Biochemist: The target is an HK97 gp10 family phage protein from Streptosporangiaceae: MADIELDGSGLLDIVKALDGAERQAANRAYEVVEKHAKELRNEWRDNARDTARRHGRHYPKAITAEQIPAKDAVEWEVGPEEMREQGGMGRGFEYGGPRQPPHLDGARATVKVEPGFIAALDEIARDLL

The starting design is a 63-residue minibinder: GPTKEDLEQKVVKVVEALANLSNLVFKGDENGGPQKSMNEKLEKIFDRLLKRFLKKLDKALAE

How does it sit?

Structural biologist: Its two helices lie against target helices, and the short strand between them pairs with the target's strand at Trp76 and Val78. The structures and effects here are all model predictions, untested by experiment. Each binder mutant is compared with the reference, the best design so far.

Biochemist: What does Val14Phe/Ser22Met do? Val14, in the first helix, touches target Ala21 and Glu22, and loop residue Ser22 meets target Leu121.

Structural biologist: The pair is predicted to impair binding. No reliable pose emerges, so crowding by the larger side chains is only a guess, and neither edit can be singled out.

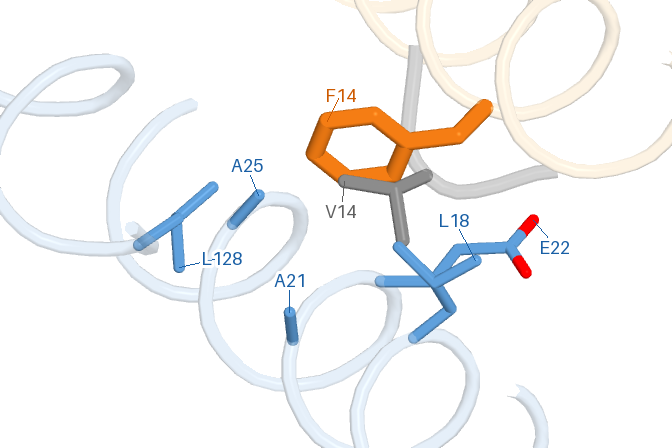
Val14Phe near target Ala21 and Glu22, with the old side chain gray, the new one orange and target residues blue. Here and below, any dashes link polar atoms that lie close in one sampled model; the text counts only contacts that most of the models share.

Biochemist: And Pro2Leu/Leu18Met? Pro2, in the opening loop, touches target Val15, while the binder's Leu18, in the first helix, meets target Ala25 and Ile124.

Structural biologist: Predicted binding is about the same. Met18 adds target Leu121, but Leu2 only grazes Val15, so small effects may cancel.

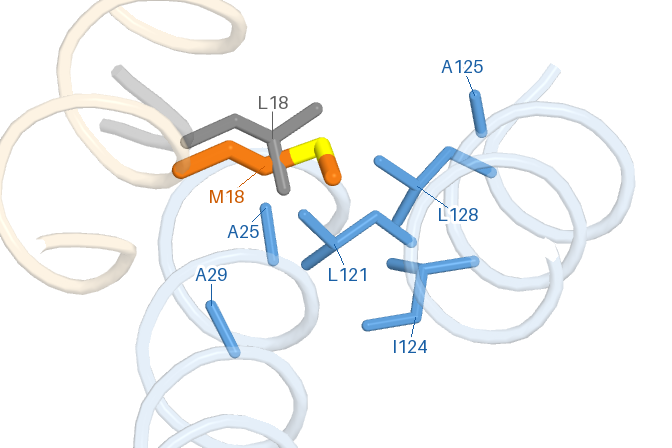
Leu18Met among target Ala25, Leu121 and Ile124.

Biochemist: Lys41, in the second helix, forms a salt bridge with target Glu114. What about Lys41Asn?

Structural biologist: Little change in binding is predicted. Asn41 hydrogen-bonds to the same glutamate, which may make up for the charge pair.

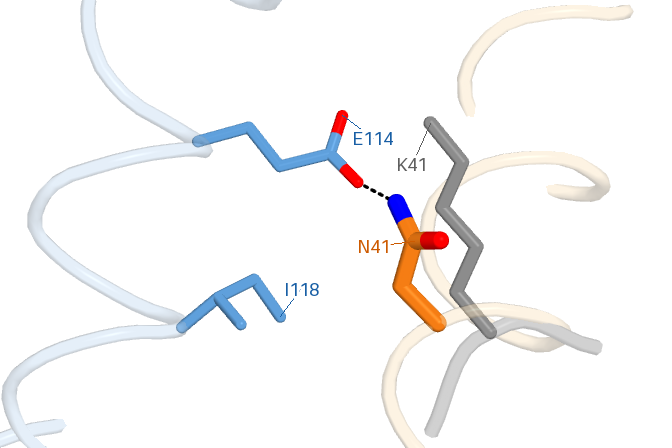
Lys41Asn beside target Glu114 and Ile118.

Biochemist: Lys27Tyr sits just past the strand, where the lysine lies along target residues 77 to 80 and forms salt bridges with Glu66 and Glu81. What happens?

Structural biologist: This mutant is predicted to bind more weakly. Tyrosine keeps the backbone hydrogen bond to target Val78 but loses the salt bridges, suggesting that this acidic patch prefers a positive charge.

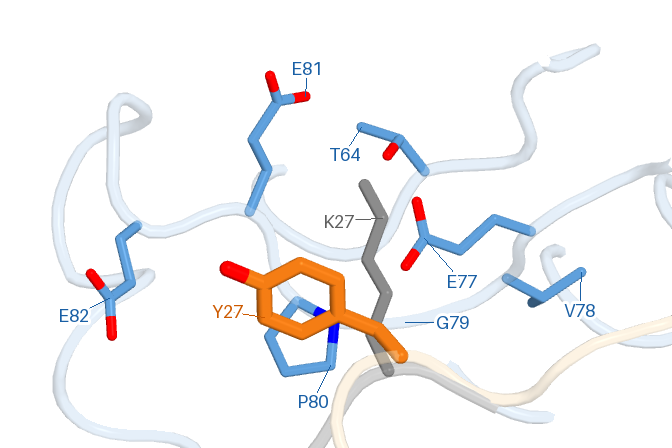
Lys27Tyr with target Glu77, Val78, Pro80 and Glu81.

Biochemist: Met38, in the second helix, rests on target Glu114 and Phe117. How does Met38Tyr fare?

Structural biologist: It is predicted to impair binding. Tyrosine only brushes target Thr110 and Phe117; its rigid ring probably cannot settle where flexible methionine does.

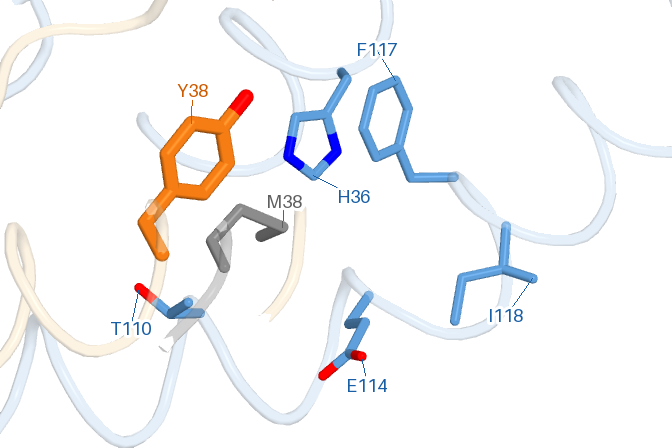
Met38Tyr near target Thr110, Glu114 and Phe117.

Biochemist: And Glu30Asp, shortening a loop residue that pairs with target Arg91?

Structural biologist: Binding is predicted to hold steady. Asp30 gives up the salt bridge and touches target Tyr95, so that bridge seems dispensable.

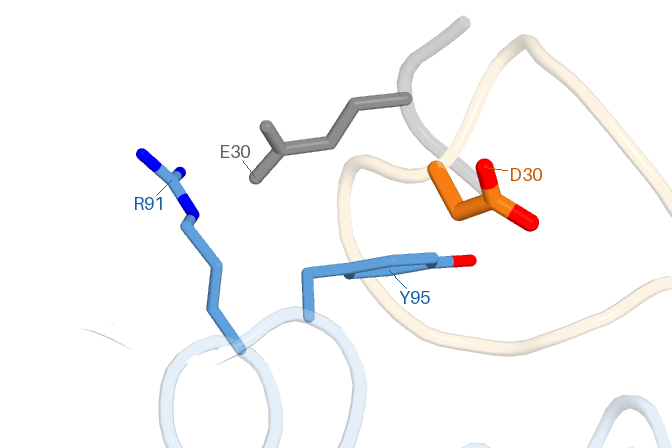
Glu30Asp with target Arg91 and Tyr95.

Biochemist: What about Leu18Phe, at the leucine touching target Ala25 and Ile124?

Structural biologist: That mutant is predicted to bind far more tightly, and it becomes the reference. The ring keeps those partners and adds target Ala29, Leu121, Ala125 and Leu128, apparently filling a hydrophobic hollow between helices, where small alanines leave room. Elsewhere, the backbone of binder Gly28 gains a hydrogen bond to target Tyr95.

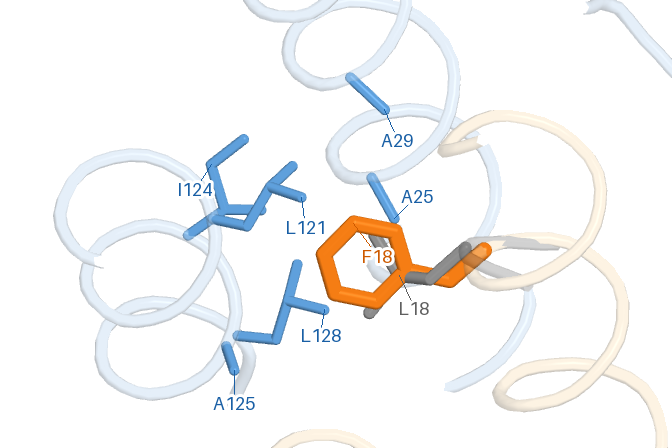
Leu18Phe among target Ala25, Ala29, Leu121, Ile124, Ala125 and Leu128.

Biochemist: Asn23, just before the strand, touches target Glu75 and pairs with the backbone of Trp76. Does Asn23Val matter?

Structural biologist: Hardly, for predicted binding. Valine keeps these interactions, and a backbone hydrogen bond presumably needs no particular side chain.

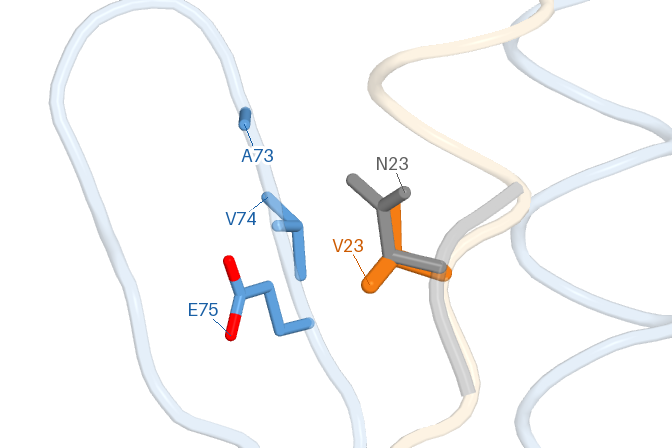
Asn23Val beside target Ala73, Val74 and Glu75.

Biochemist: Phe18Trp enlarges the ring lying between the target's Ala25 and Ile124 helices. What follows?

Structural biologist: It is predicted to impair binding severely. Tryptophan retains only target Leu121 and Ile124, and binder Asn20 loses its backbone bond to target Val74. The hollow seems to fit phenylalanine but not a bulkier double ring.

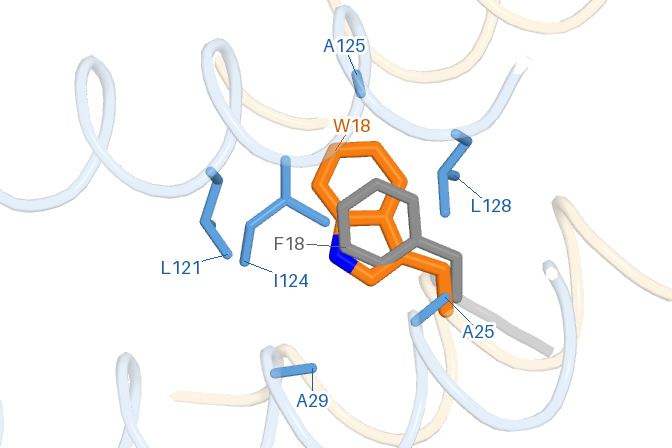
Phe18Trp with target Ala25, Ala29, Leu121 and Ile124.

Biochemist: Leu21 ends the first helix, against target Ala26 and Val74. What does Leu21His do?

Structural biologist: The edit is predicted to improve binding and joins Phe18 in the reference. Histidine keeps those neighbors and adds target Ala73. A flat, partly polar ring may suit this strand edge, though contacts also shift elsewhere.

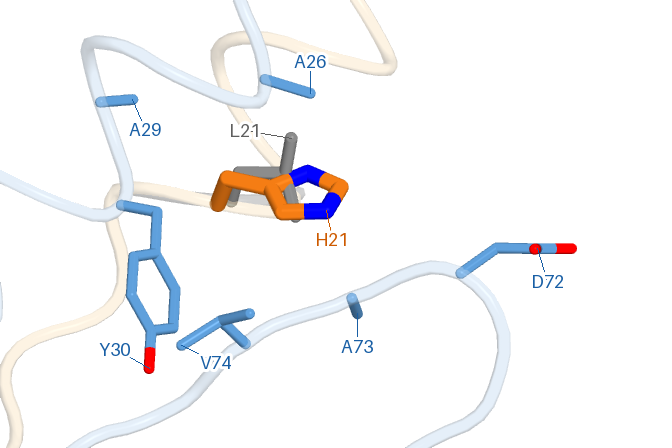
Leu21His near target Ala26, Ala73 and Val74.

Biochemist: And Lys13Arg, at a first-helix residue that just reaches target Glu22?

Structural biologist: Predicted binding stays level. Arginine also only skims Glu22, so this position probably contributes little.

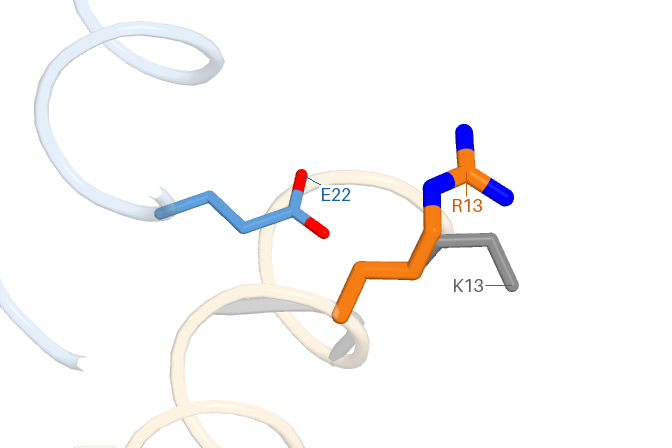
Lys13Arg near target Glu22.

Biochemist: Strand residue Leu24 nestles against target Ala37, Trp76 and Phe117. What about Leu24Lys?

Structural biologist: The mutant is predicted to bind far more weakly. The pose shifts, leaving Lys24 against target Glu75 and backbone-bonded to Trp76. The largely hydrophobic site probably accommodates lysine's charge poorly.

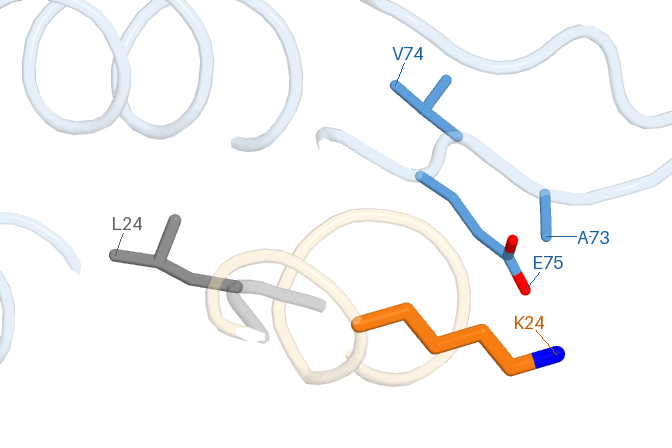
Leu24Lys near target Ala73, Val74 and Glu75, with the old binder laid onto the new pose.

Biochemist: And Asn20Gly/Leu24Lys? Besides that leucine, it replaces a first-helix asparagine that touches target Ala73 and bonds to the Val74 backbone.

Structural biologist: Together they are predicted to impair binding greatly. Gly20 keeps the backbone bond, while Lys24 scarcely reaches target Trp76. The lysine could explain the loss, given its effect alone.

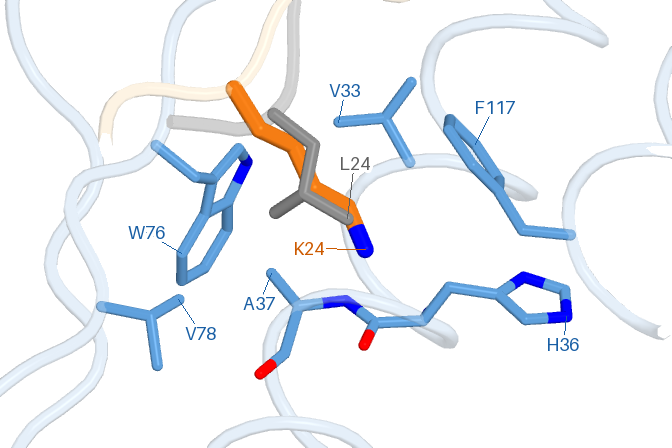
Leu24Lys in the double mutant, with target Ala37, Trp76 and Phe117.

Biochemist: How does Leu24Met fare in that site by target Ala37, Trp76 and Phe117?

Structural biologist: It is predicted to bind about as tightly as the reference. Methionine trades Trp76 for target His36 and Val78, plausibly offering equivalent hydrophobic packing.

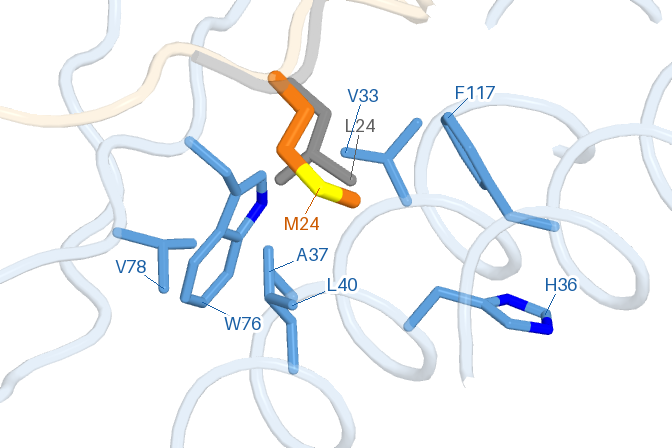
Leu24Met among target His36, Ala37, Val78 and Phe117.

Biochemist: In the second helix, Leu49 touches target Ala125 and Leu128, and Phe53 touches target Leu18, Leu128 and Leu129. What about Leu49Met/Phe53Leu?

Structural biologist: This pair is predicted to improve binding, and both edits enter the reference. Met49 keeps the same partners, Leu53 retains only Leu129, and binder Lys27 gains a hydrogen bond to target Thr64. The contacts do not readily explain the gain, and neither edit can take sole credit.

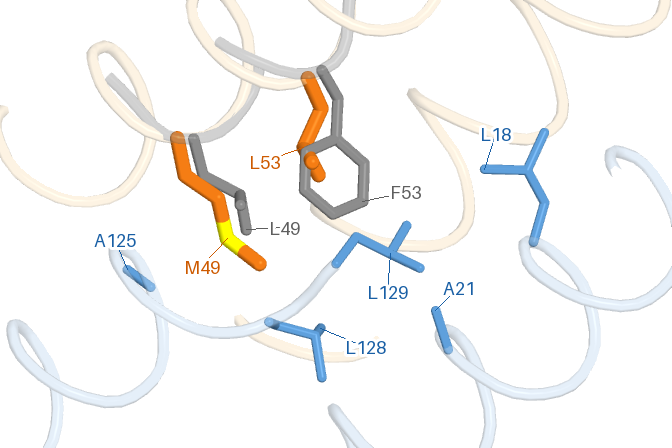
Leu49Met/Phe53Leu with target Leu18, Ala125, Leu128 and Leu129.

Biochemist: What does Leu24Glu do, replacing the leucine against target Ala37, Trp76 and Phe117?

Structural biologist: Predicted binding is essentially unchanged. Glutamate lies against target Ala37, Trp76 and Val78 and hydrogen-bonds to His36. That polar partner may explain why the site tolerates glutamate but not lysine.

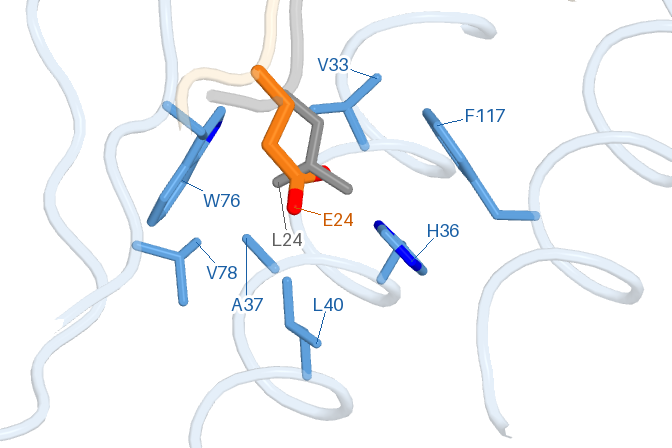
Leu24Glu among target His36, Ala37, Trp76 and Val78.

Biochemist: Ser37, in the second helix, has no lasting target contact. And Ser37Arg?

Structural biologist: No real effect on binding is predicted, probably because arginine finds no stable partner either.

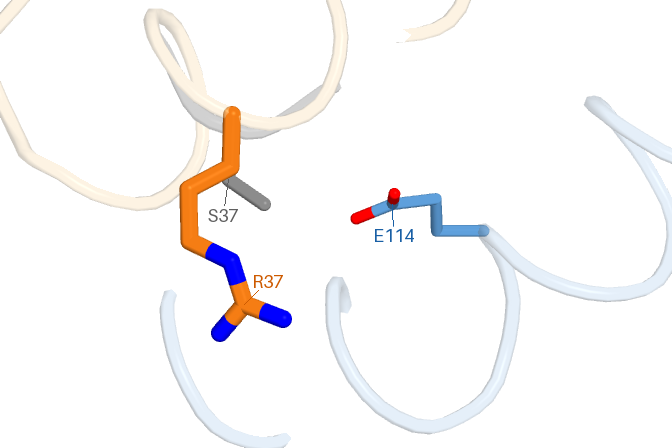
Ser37Arg with target Glu114.

Biochemist: Leu42Val shortens a second-helix residue resting on target Phe117 and Ile118. What happens?

Structural biologist: The prediction is for similar binding. Val42 meets target Leu121 instead, while binder Ile45 picks up target Ile118 and Leu121, perhaps compensating.

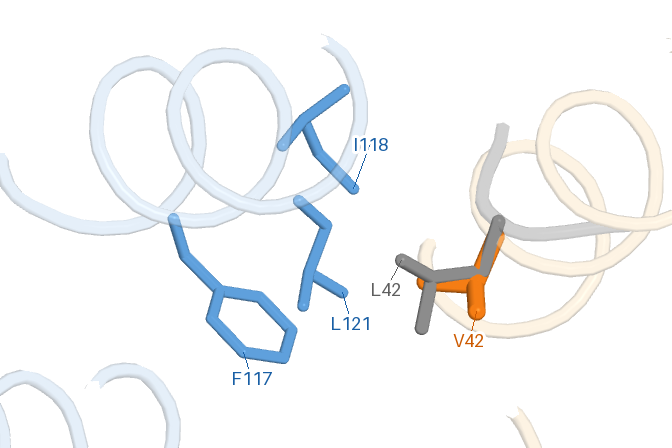
Leu42Val near target Phe117, Ile118 and Leu121.

Biochemist: And Phe26Ile, where the strand meets target Leu40 and Thr110?

Structural biologist: Predicted binding barely moves. Isoleucine keeps Thr110 and exchanges Leu40 for target Trp44, so an aromatic ring seems unnecessary here.

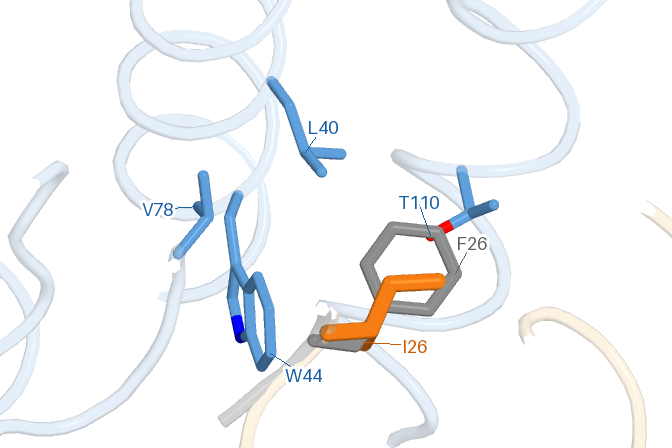
Phe26Ile among target Leu40, Trp44 and Thr110.

Biochemist: Which design comes out best overall?

Structural biologist: The one carrying Leu18Phe/Leu21His/Leu49Met/Phe53Leu. It is predicted to bind far more tightly than the start, with a confidently modelled interface. Its sequence is: GPTKEDLEQKVVKVVEAFANHSNLVFKGDENGGPQKSMNEKLEKIFDRMLKRLLKKLDKALAE

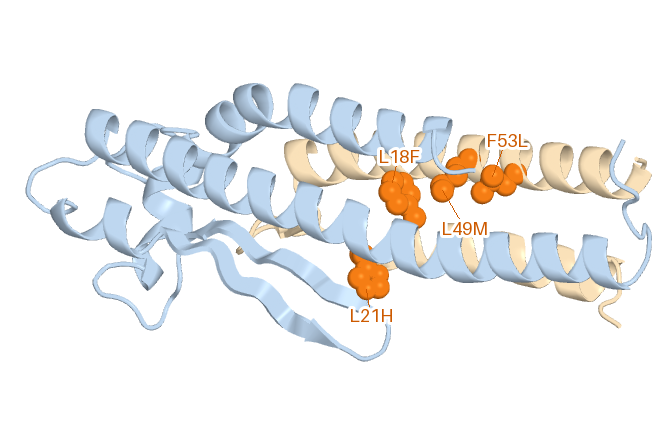
The final complex, with the target pale blue, the binder pale orange and side chains that differ from the start as orange spheres.

Biochemist: So what does this target want from a binder?

Structural biologist: The predictions favor a paired strand flanked by closely fitted hydrophobic side chains. On the binder, phenylalanine at 18 gives the largest gain: leucine and methionine seem too small, tryptophan too large. They also favor histidine at 21, lysine at 27 facing the target's glutamates, methionine at 38, and Met49 together with Leu53. Position 24 accepts leucine, methionine or glutamate, while 26 and 42 tolerate smaller hydrophobic residues. They argue against lysine at 24, tyrosine at 27 or 38, and Phe14 combined with Met22.